Mutations in a nanobody against a putative archaeal nucleotidyltransferase

Target sequence: MNASGSKISLADERRERAVEEFVKRATQRYGNRIRSVTLFGSVARGAAGEESEIDILVVIDEEDFRLRRKLIGLSFDILLETGGDLSVKVLSDRDFQARKTHSFLRNVLAEGAKLA

Starting nanobody (VHH): QVQLVETGGGLVQPGGSLRLSCTASGFDIVFYNMNWVRQAPGKGLEWLSGIEFAEGKTYYADSVKGRFTISRDNAKNTLYLQMNSLQPDDTAVYFCAKAPLGYGEFGNIGGLYIWGQGTQVTVSS

Here is the predicted structure of the unmutated complex.
């Protein structure tokens, strides 16, 4: 039996590159403000289709609309560079703690993959 | 271009030790569960060990626990398997393999989709 390298789909390759770039750049530039970065949604469940977006939750230390804009802007830059469609959601730690038991964040915590 | 390349295989006497390396290019191994799998002559694939993305918790099949140690060097983008107390039935081709993003299960080789070409380990007196 000879196992050789398997074939990654173009969509999977783009998504992996996009996630790697987002996490590296976000943590390099804003790491002191970031409490966590979590992949969720269909990609995290292994159920992504060809056109599925990549859902990312970023928890930051405190509310900051400029940092939110910068993180969302980074996702746009990465889309242009890699073709990977990141859907970045940003919450303050306070909002995250207050909403952890609500349905959206409960699903993110149950099914997500914490990347940073 | 995504690629995994194993090195470090060879001929070793029973009781000996060997360290395998797996160098990744085209992706950063820190983001993925990384695995070692082997195939003995005439046998199927056997999952041996894995290291979890990010935090790097390690997992082992019972057949190698205590003798084999998986590790990685993220700066060199390289996965390692230290093999001690080798016996003739460890003779196999050894592969490293990458799980897809988000995949968290170990021990199931069906989910691994980027593989290296393998390196031969032969344990013989």
């Amino acid at each position: 039996m000879n196992a050789s390298g398997s074939k990654i789909s173009l969509a999977d390759e783009r998504r992996e590159r996009a996630v790697e770039e987002f996490v590296k750049r976000a943590t390099q530039r804003y790491g002191n403000r970031i409490r966590s970065v979590t992949l969720f949604g269909s990609v995290a469940r292994g159920a992504a289709g060809e056109e599925s977006e990549i859902d990312i939750l970023v928890v930051i230390d405190e509310e900051d609309f400029r940092l939110r804009r910068k993180l969302i802007g980074l996702s746009f830059d990465i889309l242009l560079e890699t073709g990977g469609d990141l859907s970045v959601k940003v919450l303050s730690d306070r909002d995250f703690q207050a909403r952890k038991t609500h349905s959206f964040l409960r699903n993110v915590l149950a099914e997500g993959a914490k990347l940073a | 271009q995504v690629q995994l390349v194993e090195t470090g295989g060879g001929l070793v006497q029973p009781g000996g030790s060997l360290r395998l390396s797996c160098t990744a290019s085209g992706f950063d191994i820190v983001f993925y569960n990384m695995n070692w799998v082997r195939q003995a002559p005439g046998k199927g694939l056997e999952w041996l060990s894995g290291i979890e993305f990010a935090e790097g918790k390690t997992y082992y099949a019972d057949s190698v626990k205590g003798r084999f140690t998986i590790s990685r060097d993220n700066a060199k983008n390289t996965l390692y398997l230290q093999m001690n107390s080798l016996q003739p039935d460890d003779t196999a081709v050894y592969f490293c393999a990458k799980a897809p993003l988000g995949y968290g299960e170990f021990g199931n080789i069906g989910g691994l989709y980027i593989w290296g070409q393998g390196t031969q380990v032969t344990v013989s007196s």

The target was a putative nucleotidyltransferase from Archaea, possibly just one domain of it. The starting nanobody sat against a target helix carrying E16, V19, E20, V23 and K24, a mix of charged and hydrophobic side chains. It also reached the target's strand residues L39 and L115 and its N-terminal stretch from M1 to I8. All structures and binding effects described here were computed, and none was measured.

Residues are numbered sequentially along each chain, with no antibody numbering scheme. Every mutation was in the nanobody, and each mutant was built on and compared with the running best, initially the starting design.

The first mutant was I114→P in CDR3, where the isoleucine rested against target I8. It was predicted to bind more weakly and was dropped. No reliable bound arrangement emerged, but proline has a shorter reach and restricts the backbone, and either could have disturbed the contact with I8.

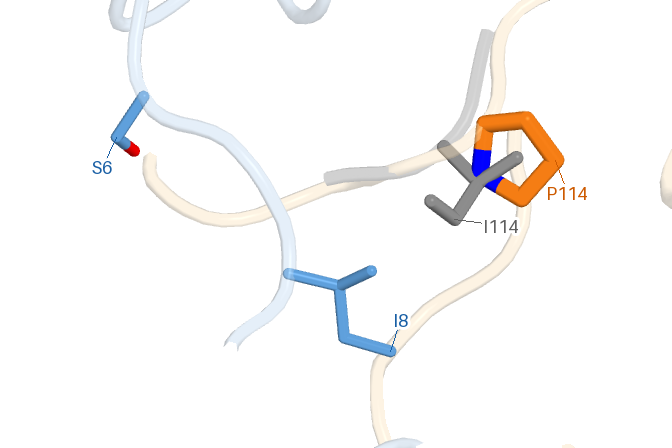
I114→P beside target S6 and I8, with the old side chain in gray, the new one in orange and target residues in blue. In every panel, a dashed line is a polar contact in that particular model; the text follows the consensus of the predictions, so the two can differ.

Y113→L/I114→S changed two neighbors that both touched target I8, with the tyrosine also hydrogen-bonding to target E16. Predicted binding was far weaker, and the mutant could not be placed with confidence. Losing that bond along with hydrophobic surface was a plausible cause, though the effects of the two mutations could not be separated.

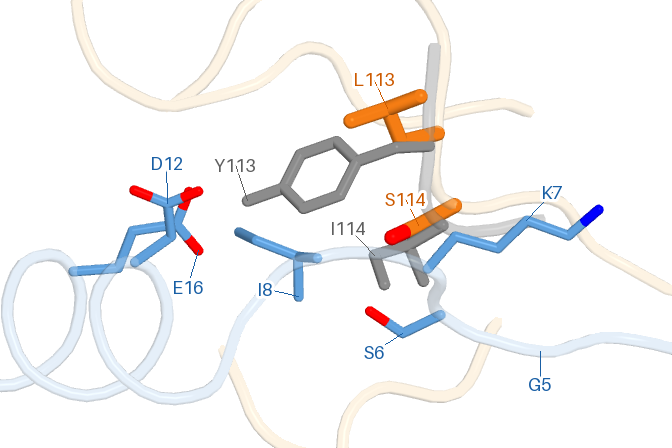
Y113→L/I114→S with target G5 through I8, D12 and E16.

P100→L replaced a CDR3 proline that only grazed target E16. This mutant was expected to bind more weakly, and its position on the target was uncertain. So slight a contact hardly explained the loss; the proline may have mattered more for the shape of the loop.

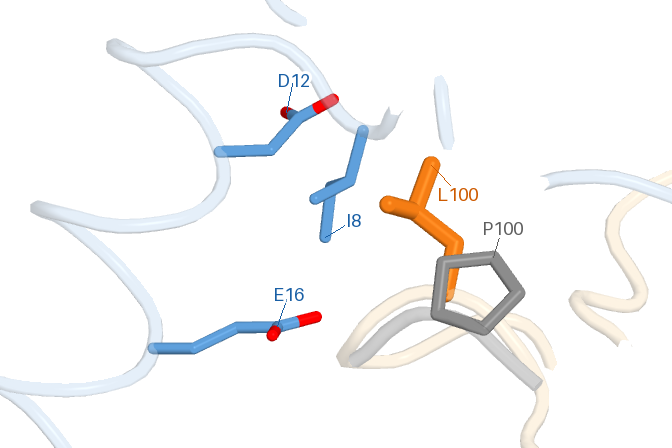
P100→L near target I8, D12 and E16.

Y113→F removed just the hydroxyl from the tyrosine that lay against target I8 and bonded to target E16. The prediction was for far weaker binding, with no dependable picture of the new contacts. This suggested that an aromatic ring here needed its polar tip, perhaps because a bare ring would shield the glutamate from water without offering a hydrogen bond.

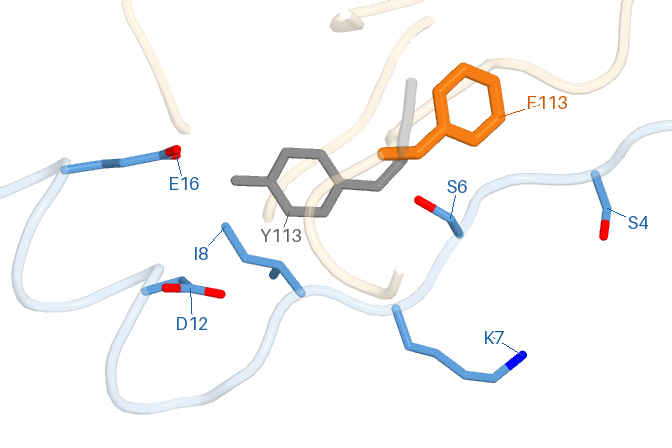
Y113→F overlaid on the earlier design's pose, with target residues including I8, D12 and E16.

In CDR1, F27→Q/F31→I exchanged two phenylalanines. F27 only brushed target E20, whereas F31 lay across target E20, V23 and K24. The double mutant was predicted to bind far more weakly and had no convincing placement. Isoleucine may have covered the helix less well than a flat ring, or glutamine may have unsettled CDR1, but neither was tested alone.

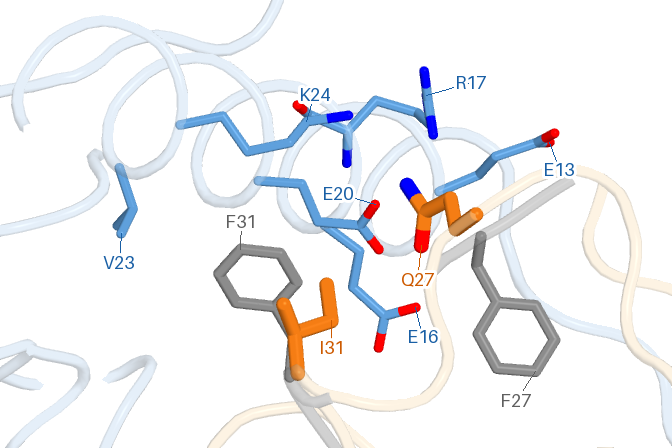
F27→Q/F31→I overlaid on the earlier design's pose, with target residues including E20, V23 and K24.

L101→E altered a CDR3 leucine that nestled against target E16, V19 and L39 while its backbone hydrogen-bonded to E16. Binding was computed to be far weaker. The new geometry was uncertain, but a carboxylate would probably be costly to bury among hydrophobic side chains, especially beside another glutamate.

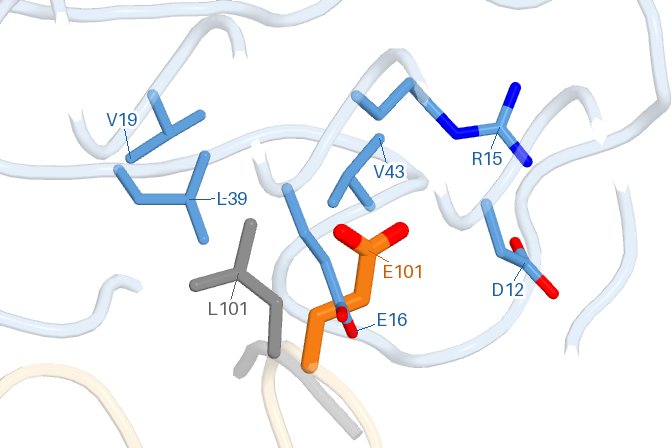
L101→E overlaid on the earlier design's pose, among target residues including E16, V19, L39 and V43.

Y113→W put a larger aromatic in place of the tyrosine that contacted target I8 and E16. It was predicted to bind far more weakly, again without a trustworthy complex. Tryptophan can donate a hydrogen bond, but from a different position on a bulkier ring, so it probably could not reproduce the tyrosine's fit.

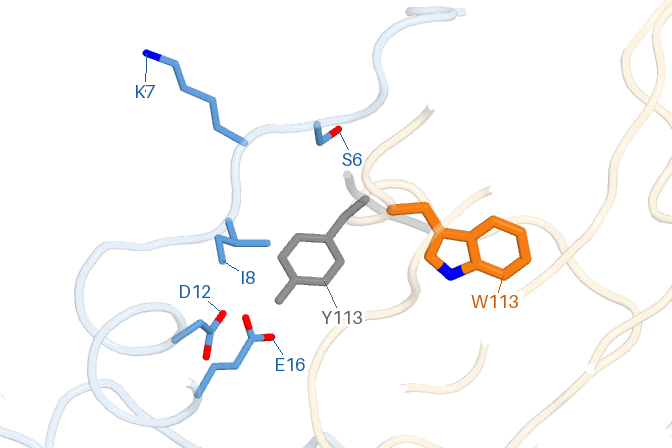
Y113→W with target S6, K7, I8, D12 and E16.

D28→W changed a CDR1 aspartate in mixed surroundings. It formed a salt bridge with target K24 and a backbone hydrogen bond to target E20, but also sat near that glutamate's negative charge. The mutant was expected to bind far more weakly. Its contacts could not be assigned, though the lost salt bridge and added bulk likely outweighed any relief from repulsion.

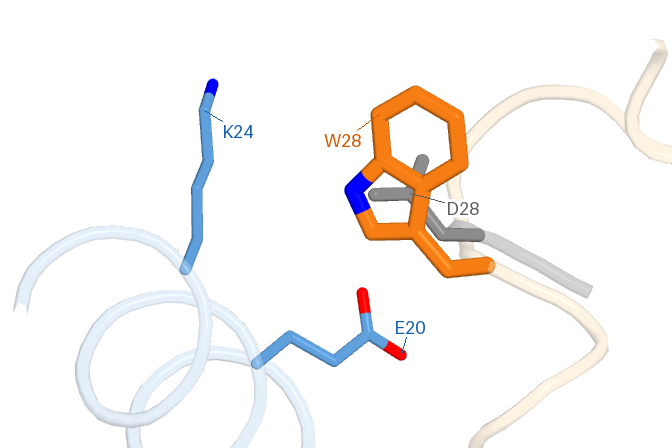
D28→W beside target E20 and K24.

D28→S/Y113→D replaced both the aspartate next to target E20 and K24 and the tyrosine next to target I8 and E16. Far weaker binding was predicted, with no reliable pose. The pair removed a negative charge near a target lysine and added one near a target glutamate, so both mutations could have contributed.

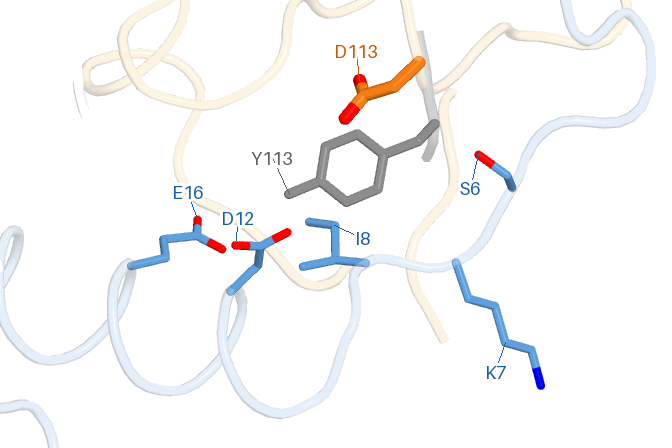
The Y113→D mutation with target S6, K7, I8, D12 and E16.

D28→S was then made alone, at the same aspartate that paired with target K24. It was predicted to bind more weakly, and its placement remained unclear. Since even a small polar replacement hurt, the charge probably mattered. The loss was milder than in the preceding double mutant, implying that Y113→D had done additional harm.

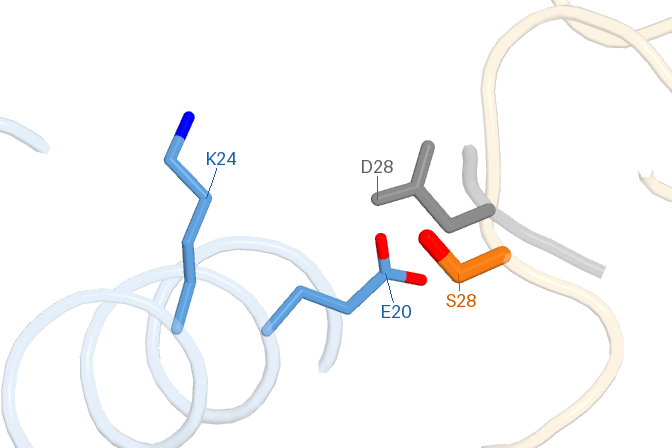
D28→S beside target E20 and K24.

P100→A put a small side chain where proline had lightly touched target E16. Predicted binding was weaker, and no clear complex emerged. With both alanine and leucine falling short, the proline's backbone constraint seemed a better explanation than side-chain size.

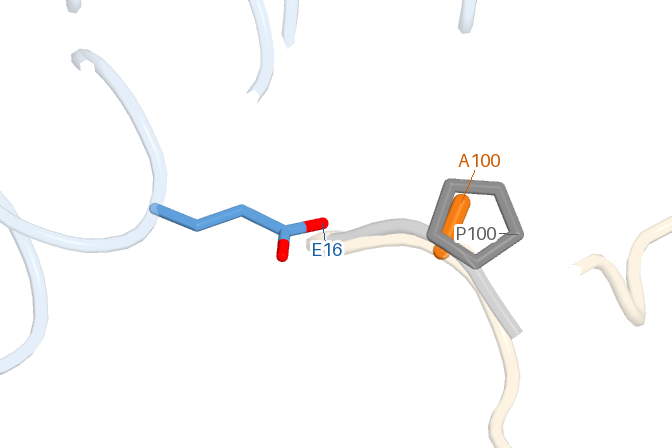
P100→A next to target E16.

D28→F/G102→T changed the partner of target K24 together with a CDR3 glycine that just reached target L39. This mutant was predicted to bind far more weakly and could not be positioned reliably. The result matched the other losses at position 28, so the threonine's share was unknown. The starting design was still the running best.

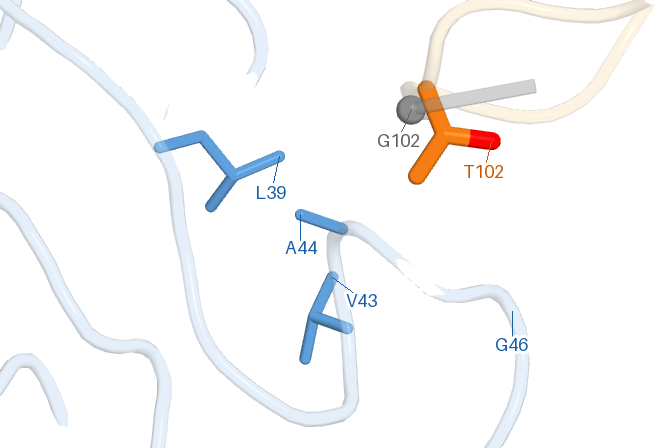
The G102→T mutation overlaid on the earlier design's pose, near target L39, V43, A44 and G46.

G104→M added a long, flexible side chain at a CDR3 position that had no consistent target contact. It was predicted to bind more tightly and became the running best. The methionine lightly touched target G112 and A113, and nanobody A54 in CDR2 gained a contact with target L115. The benefit may have come from extending the interface along that strand, or from a less floppy loop once the glycine was gone.

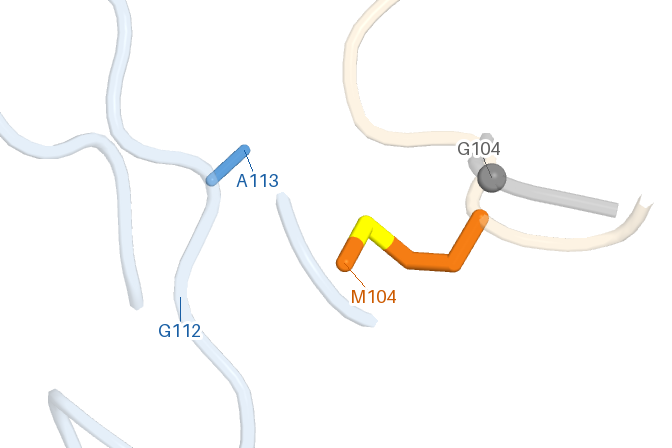
G104→M beside target G112 and A113.

On that background, Y32→R replaced a CDR1 tyrosine that lay against target E16 and E20 and hydrogen-bonded to E20. The mutant was expected to bind far more weakly and was discarded. Its contacts were uncertain. Although arginine complements glutamates in charge, it apparently could not stand in for the rigid ring and precisely placed hydroxyl.

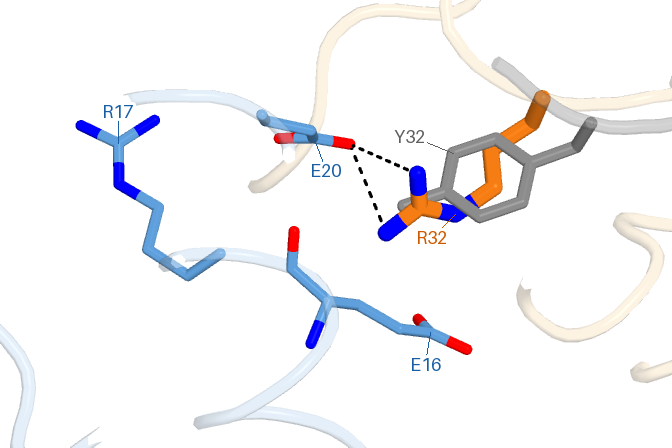
Y32→R with target E16, R17 and E20.

Y103→L/Y113→S exchanged two CDR3 tyrosines. Y103 had no lasting contact with the target, while Y113 touched target I8 and bonded to target E16. The pair was predicted to bind more tightly and joined G104→M in the running best. L103 still made no consistent contact, but S113 formed a backbone-to-backbone hydrogen bond with target K7. Elsewhere, nanobody F95 settled against target A3, nanobody M104 pressed more firmly on target A113, and nanobody W115 gained a backbone hydrogen bond to target S6.

So the tyrosine at 113 was replaceable in this setting. A small, neutral serine may have let the target's N-terminal stretch lie closer along the nanobody backbone, which the bulkier or charged replacements might not have allowed. However, serine was only tested with Y103→L and with M104 present, so the gain could not be assigned to it alone.

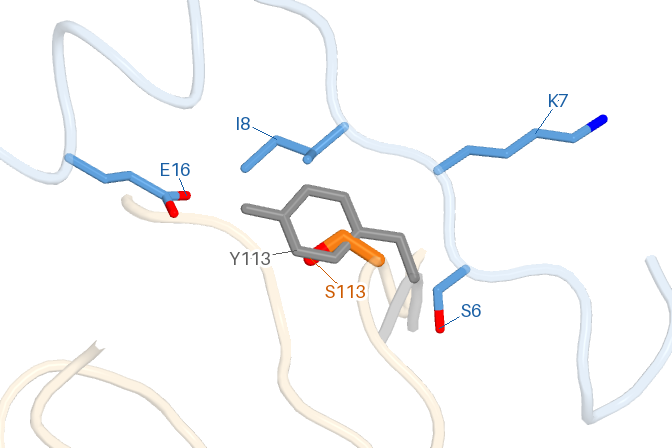
The Y113→S mutation with target S6, K7, I8 and E16.

F53→P changed a CDR2 phenylalanine that by then rested on target A113 and L115. Tighter binding was predicted, and the mutation was carried forward. Proline kept the contact with target L115, and nanobody E55 gained a salt bridge with target K114. A smaller, more rigid residue may have shaped CDR2 so that this charge pair could form.

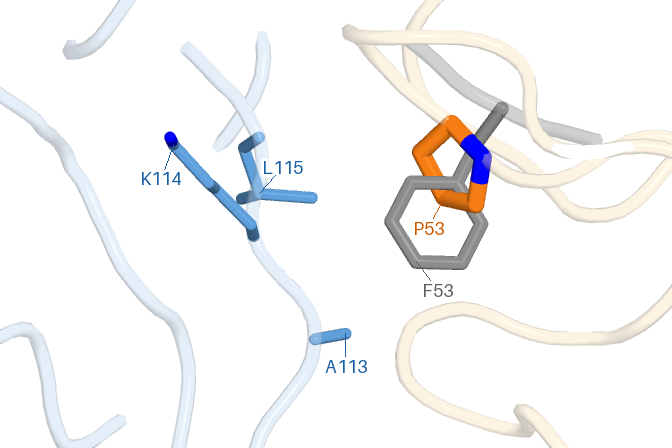
F53→P along target A113, K114 and L115.

G102→L enlarged the CDR3 glycine, which in the running best skimmed target L39, V43, A44 and A113. It was predicted to bind more weakly and was not kept. The leucine did pack against target L39 and V43, but nanobody L101 lost its contact with V43, and nanobody W115 lost its backbone bond to target S6. The new side chain seemed to compete with its neighbor and shift the wider interface.

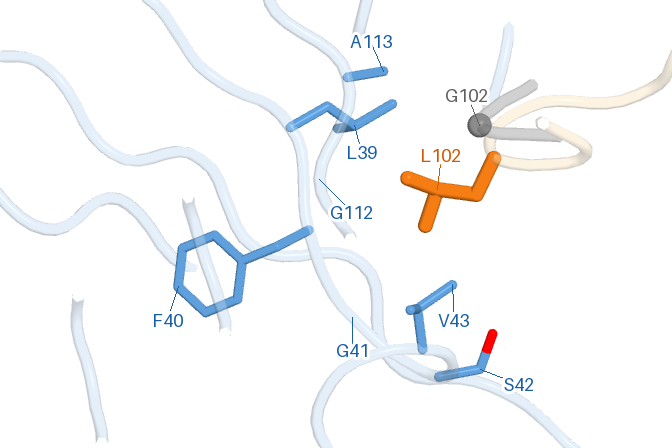
G102→L with target L39 through V43, G112 and A113.

The best design overall carried F53→P/Y103→L/G104→M/Y113→S. It was predicted to bind far more tightly than the starting nanobody, with moderate confidence in the modelled interface.

Final nanobody: QVQLVETGGGLVQPGGSLRLSCTASGFDIVFYNMNWVRQAPGKGLEWLSGIEPAEGKTYYADSVKGRFTISRDNAKNTLYLQMNSLQPDDTAVYFCAKAPLGLMEFGNIGGLSIWGQGTQVTVSS

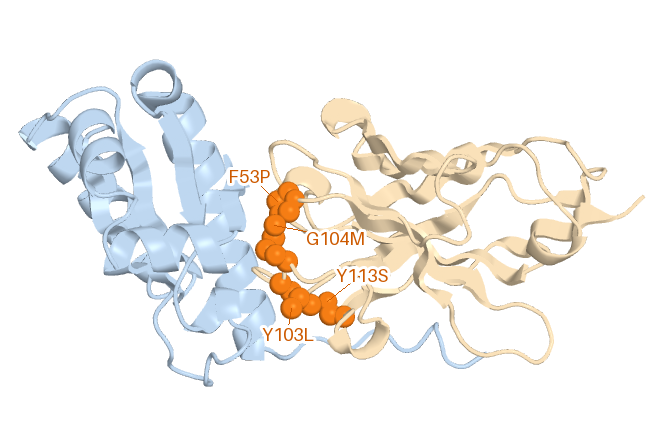
The whole final complex, with the target in pale blue, the nanobody in pale orange and side chains that differ from the start as orange spheres.

On the target's helix, the predictions favored keeping an acidic residue at nanobody position 28 for target K24, a tyrosine at 32 for target E16 and E20, and a hydrophobic leucine at 101 for target V19, L39 and V43. Nanobody F31 also covered the helix, though it was only changed in a pair, and nanobody K98 formed a salt bridge with target E16 but was never varied. Within CDR3, proline was preferred at 100 and glycine at 102.

On either side of that core, the predictions favored methionine at nanobody position 104 against target A113, and proline at 53, with nanobody A54 on target L115 and nanobody E55 paired with target K114. The target's N-terminal stretch was best held by nanobody I114 against target I8 and by backbone hydrogen bonds from nanobody S113 and W115, with L103 accompanying the serine. The predictions argued against an acid at nanobody position 101, arginine at 32, loss of the charge at 28, proline at 114, bulk at 102, and other large or acidic replacements for the tyrosine at 113.